# A nanobody on the strand face of an L,D-transpeptidase domain

The surface covered here is a sheet edge and its neighboring loops on the L,D-TPase catalytic domain-containing protein from Nocardioidaceae, a member of a family that cross-links bacterial cell walls. The target's strands present a mixture of side chains: greasy Phe57, Ala63, Ile64, Phe75 and Ala86, polar Ser58 and His80, and two positively charged residues, Arg59 and Arg77. Loops at the rim add Ile66, Asp67, Gly83 and Val131. A binder therefore meets oily patches interrupted by charge. The binder is a nanobody of 116 residues, and both chains are numbered sequentially from their first residue, not by an antibody scheme.

Every structure and every binding effect described here is calculated by a model; none has been measured.

Target sequence: MSGTTSLPPDSGEGRRIVFSEGQQRVWLVDDAGKVVRTYLVSGSLTDNLFEGTYEVFSRSRHAIGIDDSGTMEYFVRFTHGTGGAAIGFHTIPVDDGKPVQTRAELGTPQSHGCIRQARRDAIALWDFAPVGTTVVVTA

Starting nanobody: EVQLVESGGGLVQAGGSLRLSCAASGSISRIQDMGWYRQAPGKQRVVVASITNDGTADYSNSVKGRFTISRDNAKNTVYLQMNSLKPEDTAVYYCWLLDVRNRAYWGQGTQVTVSS

Predicted complex (target, then binder):
Amino acid sequence: MSGTTSLPPDSGEGRRIVFSEGQQRVWLVDDAGKVVRTYLVSGSLTDNLFEGTYEVFSRSRHAIGIDDSGTMEYFVRFTHGTGGAAIGFHTIPVDDGKPVQTRAELGTPQSHGCIRQARRDAIALWDFAPVGTTVVVTA
Amino acid sequence: EVQLVESGGGLVQAGGSLRLSCAASGSISRIQDMGWYRQAPGKQRVVVASITNDGTADYSNSVKGRFTISRDNAKNTVYLQMNSLKPEDTAVYYCWLLDVRNRAYWGQGTQVTVSS
């Protein structure tokens, strides 16, 4: 049994982002199947992102949270929640100059849909993931 | 309420061109990104292109070099110029927009059919 940073089985092939809801972890996987980066994230507190294969469809350097309460950077979107809000990867949101969670809390669910990342990891994913990049969501 | 209306779809022979338009109406001063996706019958949707409010475009590999996305912010309209069309481009094309609060809106779609 490999360590906790091992790529989940049956997580697709080829160049892709893999997000595990159970592990709260992302892997960036290159064309050769090599994991080039892996890191803890904070996804949704609720079961509103289904397992499956998606594609990045939009990216924004700056974005505002649904309720006007916070901002985030490096938003890479790949699907939509049941209410129509886009779901994707971005930095830990900042509200009134204060992060909405700590970096130490990455690895546990914290959001209402999107996947929160440390800033350095959000930038790496952004550079990895132009429009059309495959995103695989696993358990 | 925001409404999106696509136009410009139709039947065209392979190698031909079409220009799609999608106009957003309603209270729309808060548009961030606009774009297109497409879905052929029995197939998964395919991302086509997106464009930011400052004009930065991104394309999927399947259309890069053949399709051009543009927008007219004064008219809240996004366009898709489709050149060198192939039968594989046959699909319903949907425009979408994201407001600055990351809420998504979609049009009802316009059919594009490329005959061989």
């Amino acid at each position: 049994m490999s360590g906790t940073t091992s790529l989940p089985p049956d997580s697709g092939e080829g160049r892709r982002i893999v997000f595990s809801e159970g592990q709260q972890r992302v892997w960036l996987v290159d064309d050769a199947g090599k994991v080039v980066r892996t890191y803890l994230v904070s996804g949704s507190l609720t079961d509103n992102l289904f397992e499956g294969t998606y594609e990045v469809f939009s990216r924004s350097r700056h974005a505002i949270g649904i309720d006007d309460s916070g901002t985030m950077e490096y938003f890479v979107r790949f699907t939509h929640g049941t209410g129509g809000a886009a779901i994707g990867f971005h930095t830990i949101p900042v509200d009134d100059g204060k992060p909405v969670q700590t970096r130490a809390e990455l690895g546990t669910p914290q959001s209402h849909g999107c996947i929160r990342q440390a800033r350095r990891d959000a930038i790496a994913l952004w550079d990895f993931a132009p429009v059309g990049t495959t995103v695989v969501v696993t358990a | 309420e925001v409404q999106l209306v696509e136009s410009g779809g139709g039947l065209v022979q392979a190698g031909g061109s079409l220009r799609l338009s999608c106009a957003a109406s309603g209270s729309i001063s808060r548009i961030q990104d606009m774009g297109w996706y497409r879905q052929a019958p029995g197939k998964q949707r395919v991302v086509v292109a997106s464009i930011t409010n400052d004009g930065t475009a991104d394309y999927s590999n399947s259309v890069k070099g053949r399709f051009t996305i543009s927008r007219d912010n004064a008219k809240n309209t996004v366009y898709l110029q489709m050149n060198s069309l192939k039968p594989e481009d046959t699909a319903v094309y949907y425009c979408w927009l994201l407001d600055v609060r990351n809420r998504a809106y979609w049009g009802q779609g316009t059919q594009v059919t490329v005959s061989s």

The starting nanobody is not placed on the target with any confidence, so the earliest variants can be discussed only through the chemistry of their side chains.

**1.** The first variant carries two swaps, T52D in CDR2 and N102V in CDR3. The pair is computed to be unfavorable, and the starting design remains the parent. T52D replaces a small neutral side chain with a negative one, while N102V replaces a polar amide with a compact, branched hydrophobic group. Neither the old nor the new residues have reliable modelled contacts, so the loss cannot be assigned to one swap or explained from the interface.

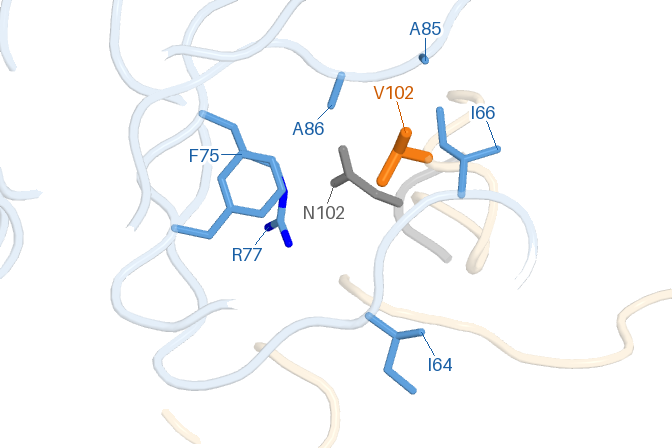
N102V in close-up, with the old side chain in gray, the new one in orange and target residues including Ile64, Phe75, Arg77 and Ala86 in blue. These views use one predicted model apiece and draw its polar contacts as dashes; some don't hold up in repeat predictions, and the text doesn't count them.

**2.** Next come D58E in CDR2 and L98F in CDR3. This variant performs about level with the parent in silico and is not carried forward. D58E keeps the negative charge and lengthens the side chain; L98F keeps the hydrophobic character but adds an aromatic ring. With no dependable contacts at either position, the near-tie could mean that both swaps matter little or that one offsets the other.

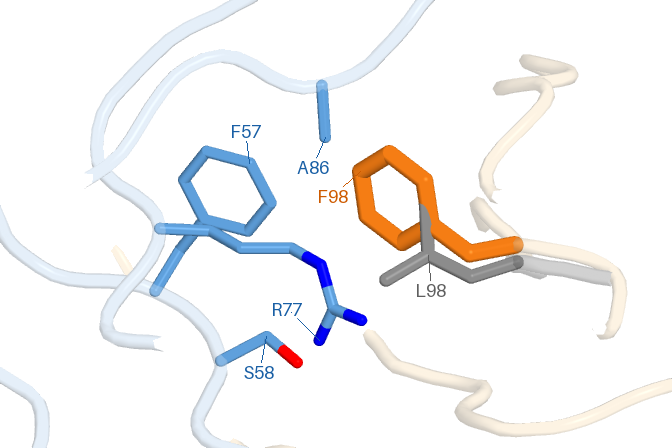
L98F in close-up, with target residues Phe57, Ser58, Arg77 and Ala86.

**3.** A single swap follows in CDR3: W96F. It underperforms the parent in silico, so Trp96 stays. Both side chains are aromatic, but phenylalanine is smaller and lacks the polar N-H of tryptophan's ring. One or both of those differences may account for the result, although the model gives no trustworthy contacts here to decide between them.

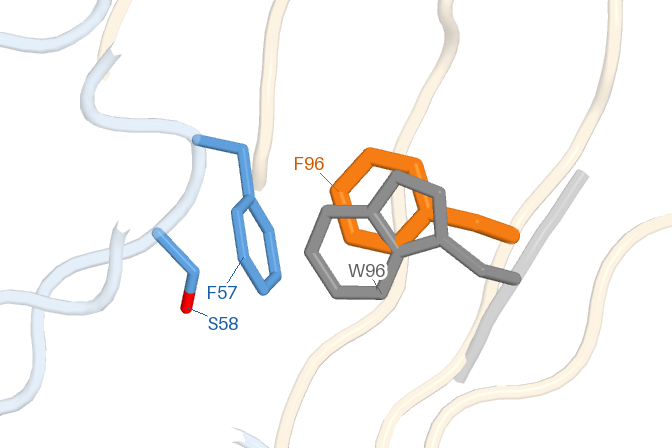
W96F in close-up, with target residues Phe57 and Ser58.

**4.** In CDR2, S50L exchanges a small polar side chain for a larger hydrophobic one. The variant is computed to be unfavorable, and the parent is unchanged. Added bulk may be hard to accommodate at this position, but that is only an inference: neither Ser50 nor Leu50 is confidently placed against the target.

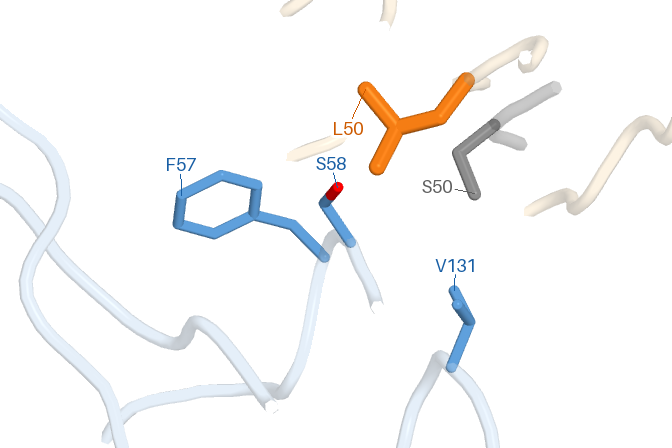
S50L in close-up, with target residues Phe57, Ser58 and Val131.

**5.** N102W puts a large aromatic side chain at the CDR3 position that starts as asparagine. It outperforms the parent in silico and becomes the new parent. Asn102 has no reliable contacts, whereas Trp102 is modelled against the target's Ala63, Phe75, Arg77 and Ala86. Its side chain also hydrogen-bonds to the backbone of Ile64, and its own backbone pairs with that of Ala86. Tryptophan plausibly suits this patch because it offers a broad hydrophobic surface along with one polar group.

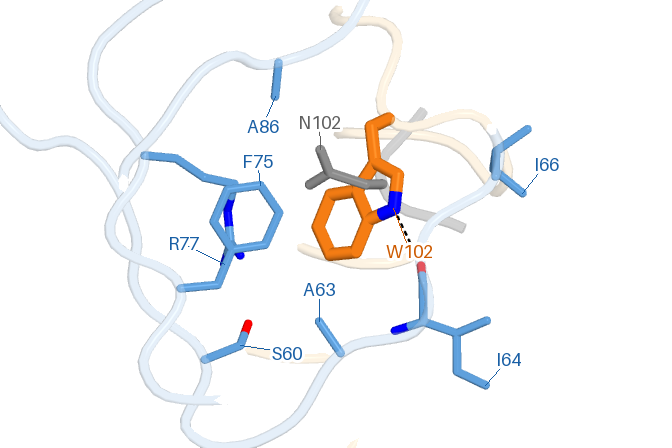
N102W in close-up, with target residues including Ala63, Ile64, Phe75, Arg77 and Ala86.

**6.** R101P changes the neighbor of the new tryptophan, replacing a long, positively charged side chain with a rigid ring. The variant falls far below the parent in silico and is dropped. Arg101 makes only slight contact with the target's Ile66 and Ala85, and Pro101 has no confident placement. Losing such light contacts hardly explains so large a drop; proline's restriction of the loop backbone is a likelier cause.

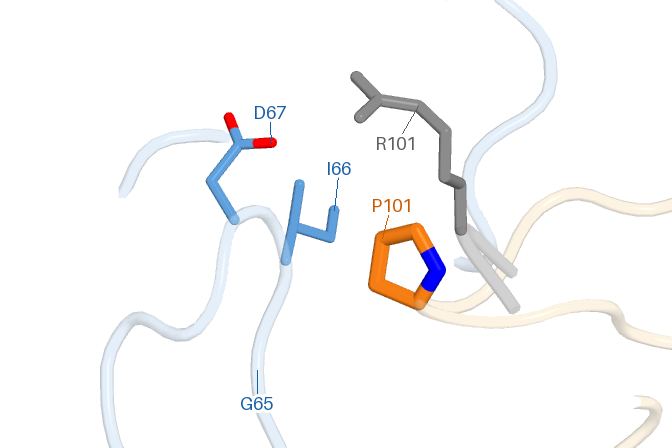
R101P in close-up, with target residues Gly65, Ile66 and Asp67.

**7.** W102E replaces the CDR3 tryptophan with a smaller, negatively charged side chain. It is computed to be strongly unfavorable, so Trp102 is retained. In the parent, Trp102 lies against the target's Ala63, Phe75, Arg77 and Ala86 and hydrogen-bonds to Ile64 and Ala86; Glu102 has no dependable contacts. A charged group is probably a poor replacement for an aromatic one on this largely hydrophobic patch, even with Arg77 nearby.

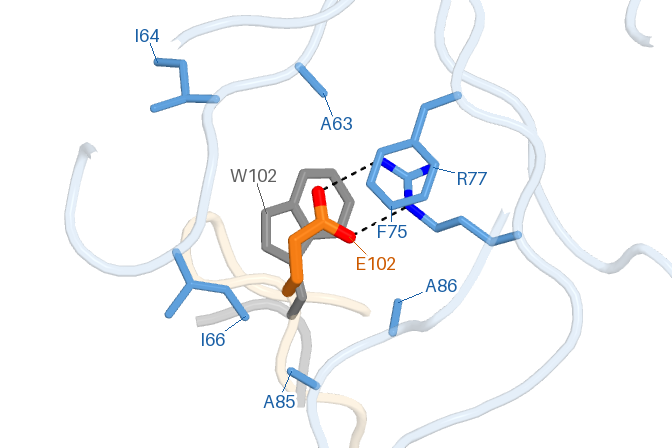
W102E in close-up, with target residues including Ala63, Ile64, Phe75, Arg77 and Ala86.

**8.** D58E returns, this time alone and alongside Trp102. It outperforms the parent by a wide margin in silico and becomes the new parent. Both Asp58 and Glu58 form a salt bridge with the target's Arg59 and rest against Val131, so the local contacts do not distinguish them. Elsewhere, Leu98 gains contact with Arg77, Arg101 packs more firmly against Ile66, and the backbone of Ala104 pairs with that of Gly84. The longer acidic side chain may simply fit this spacing better.

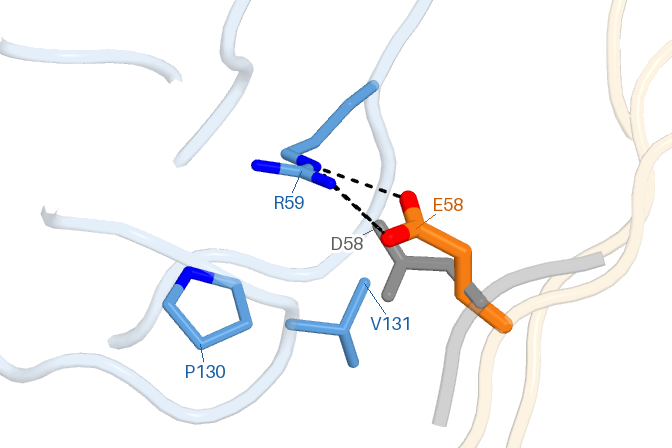
D58E in close-up, with target residues Arg59, Pro130 and Val131.

**9.** E58W replaces that acid with a bulky aromatic side chain. The variant is far worse than the parent in silico, and Glu58 stays. Trp58 still touches the target's Val131 and adds Glu55 and Phe57, but the salt bridge with Arg59 is gone. The whole pose shifts as well: binder residue Asp33 loses its salt bridge with Arg77, and Val47 loses its backbone hydrogen bond to Glu55. New contacts by Gln44, Trp96 and Arg101 do not compensate. The missing negative charge opposite Arg59 is a reasonable explanation.

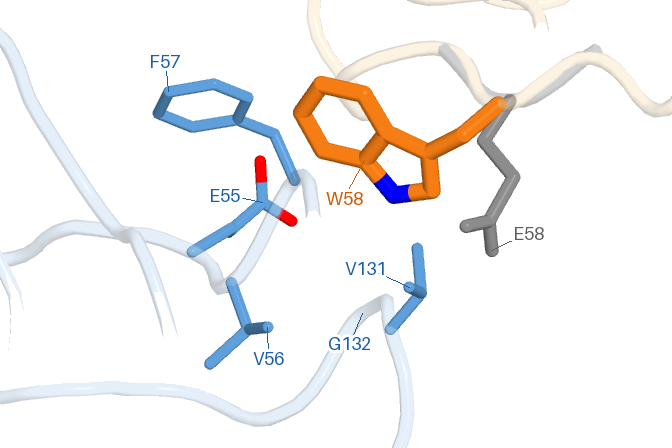
E58W in close-up, the old binder laid onto the new pose, with target residues Glu55, Val56, Phe57, Val131 and Gly132.

**10.** Two swaps arrive together: D33T in CDR1 and W102D in CDR3. The variant is computed to be far less favorable, and neither swap is kept. In the parent, Asp33 hydrogen-bonds to the target's Ser58 and forms a salt bridge with Arg77, while Trp102 covers Ala63, Phe75 and Arg77. Neither replacement is confidently placed. Losing the large aromatic group probably contributes, as W102E suggests, but the share due to D33T remains unknown.

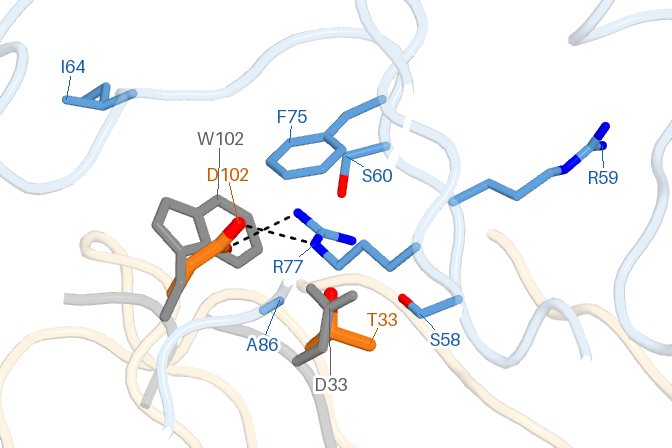
W102D and D33T in close-up, with target residues including Ser58, Ile64, Phe75, Arg77 and Ala86.

**11.** L98I is a subtle CDR3 swap between two hydrophobic side chains of equal size but different branching. Even so, it greatly underperforms the parent in silico, and Leu98 remains. Leu98 packs against the target's Arg77 and Ala86, whereas Ile98 has no reliable contacts. Since hydrophobicity and size barely change, the shape of the side chain is the likeliest difference to matter.

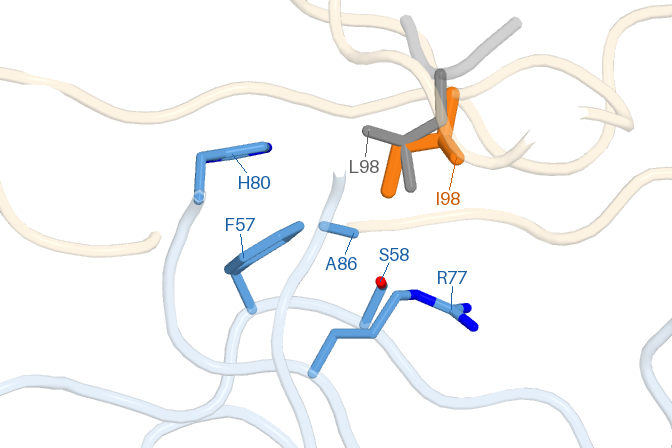
L98I in close-up, with target residues Phe57, Ser58, Arg77, His80 and Ala86.

**12.** E58D and W102D are tried together, shortening the CDR2 acid and replacing the CDR3 aromatic with another acid. The pair is computed to be heavily unfavorable, leaving the parent as it was. Glu58's salt bridge with the target's Arg59 and Trp102's contacts with Ala63, Phe75 and Arg77 all lack a confident counterpart in the variant. The loss of the aromatic surface at 102 is again a plausible contributor, though the two effects cannot be separated here.

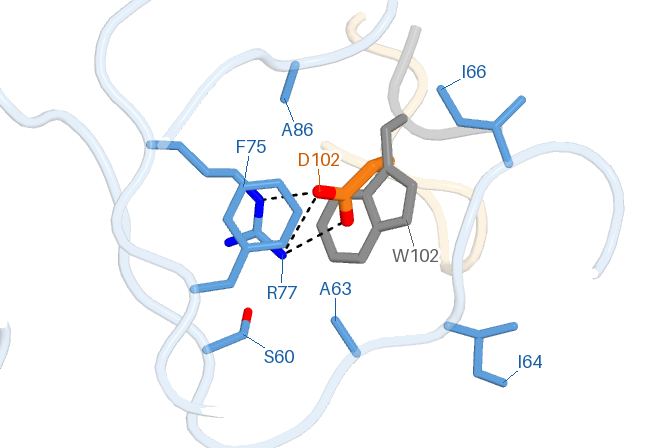
W102D in close-up, with target residues including Ala63, Ile64, Phe75, Arg77 and Ala86.

**13.** R101K exchanges one long, positively charged CDR3 side chain for another. The variant is computed to be roughly equal to the parent, which is kept. Arg101 packs against the target's Ile66; Lys101 touches Ile66 and Ala85 only lightly, and Leu98 loses its contact with Arg77. Retaining both charge and length may be what keeps the prediction level.

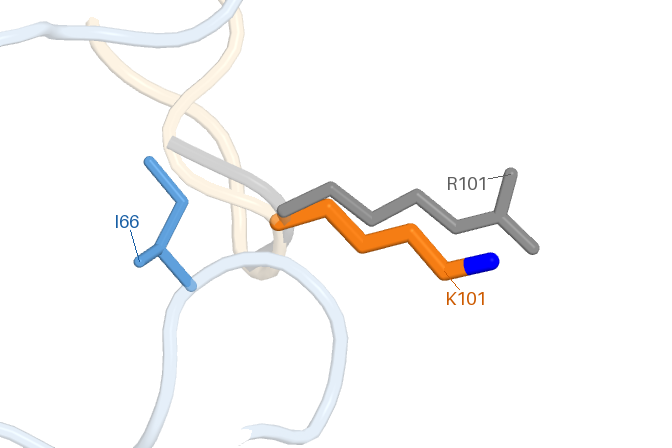
R101K in close-up, with target residue Ile66.

**14.** This variant combines D33P in CDR1 with A104G in CDR3. It outperforms the parent in silico, and both swaps are carried forward. The local contacts would not suggest this: Pro33 gives up Asp33's hydrogen bond to Ser58 and salt bridge with Arg77, keeping only light contact with both. Gly104 loses Ala104's packing against His80 but keeps the backbone pairing with Gly84. Meanwhile, binder Arg101 gains a salt bridge with the target's Asp67, which may offset some of the losses. Neither swap can be credited alone.

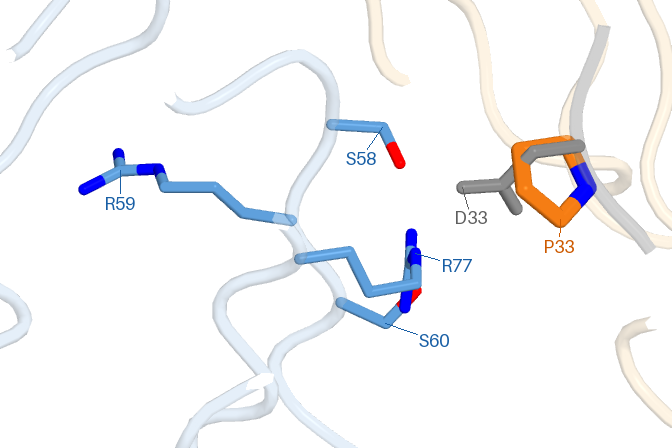
D33P in close-up, with target residues Ser58, Arg59, Ser60 and Arg77.

**15.** W96Y tests another aromatic side chain in CDR3. It is computed to be unfavorable, and Trp96 stays. Trp96 packs against the target's Phe57 and Ser58. Tyr96 keeps Phe57 and adds a side-chain hydrogen bond to that residue's backbone, but loses the packing against Ser58. The smaller ring system may cover too little surface for the extra hydrogen bond to repay.

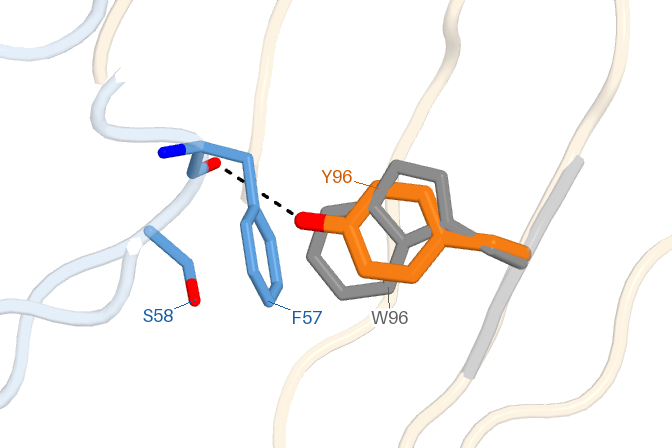
W96Y in close-up, with target residues Phe57 and Ser58.

The best design overall is therefore the parent that emerges from the D33P and A104G variant. It differs from the start by D33P, D58E, N102W and A104G, is predicted to be far better than the start, and has a confidently modelled interface.

Final nanobody: EVQLVESGGGLVQAGGSLRLSCAASGSISRIQPMGWYRQAPGKQRVVVASITNDGTAEYSNSVKGRFTISRDNAKNTVYLQMNSLKPEDTAVYYCWLLDVRWRGYWGQGTQVTVSS

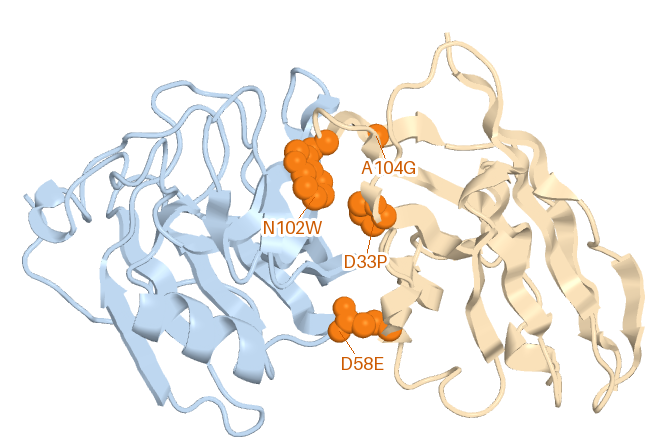
The whole final complex, with the target in pale blue, the binder in pale orange and the side chains that differ from the start as orange spheres.

What this target wants, as far as the predictions favor anything, is a CDR3 that covers the strands with well-shaped hydrophobic groups and a CDR2 acid facing Arg59. Position 102 calls for a large aromatic side chain: tryptophan improves on asparagine, and every acidic replacement fares far worse, although only glutamate is tested alone. Position 96 favors tryptophan over both phenylalanine and tyrosine. Position 98 favors leucine over isoleucine; phenylalanine is unresolved, having been tried only alongside D58E.

At position 58, the predictions favor glutamate, which pairs with Arg59, over aspartate and tryptophan. Position 101 appears to need a long, positive side chain, with arginine and lysine nearly equivalent and proline best avoided. Position 50 is better left as small serine, which packs against Ser58 in the final model, than enlarged to leucine. Proline at 33 and glycine at 104 are favored only as a pair. Around these positions, Val47 supports the edge near Glu55, Phe57 and Val131, while Val100, Arg103 and Trp106 add contacts with Ile66, Gly83 and His80. The main things to avoid are acids on the patch around Phe75, lost charge opposite Arg59, and the assumption that similar hydrophobic side chains are interchangeable.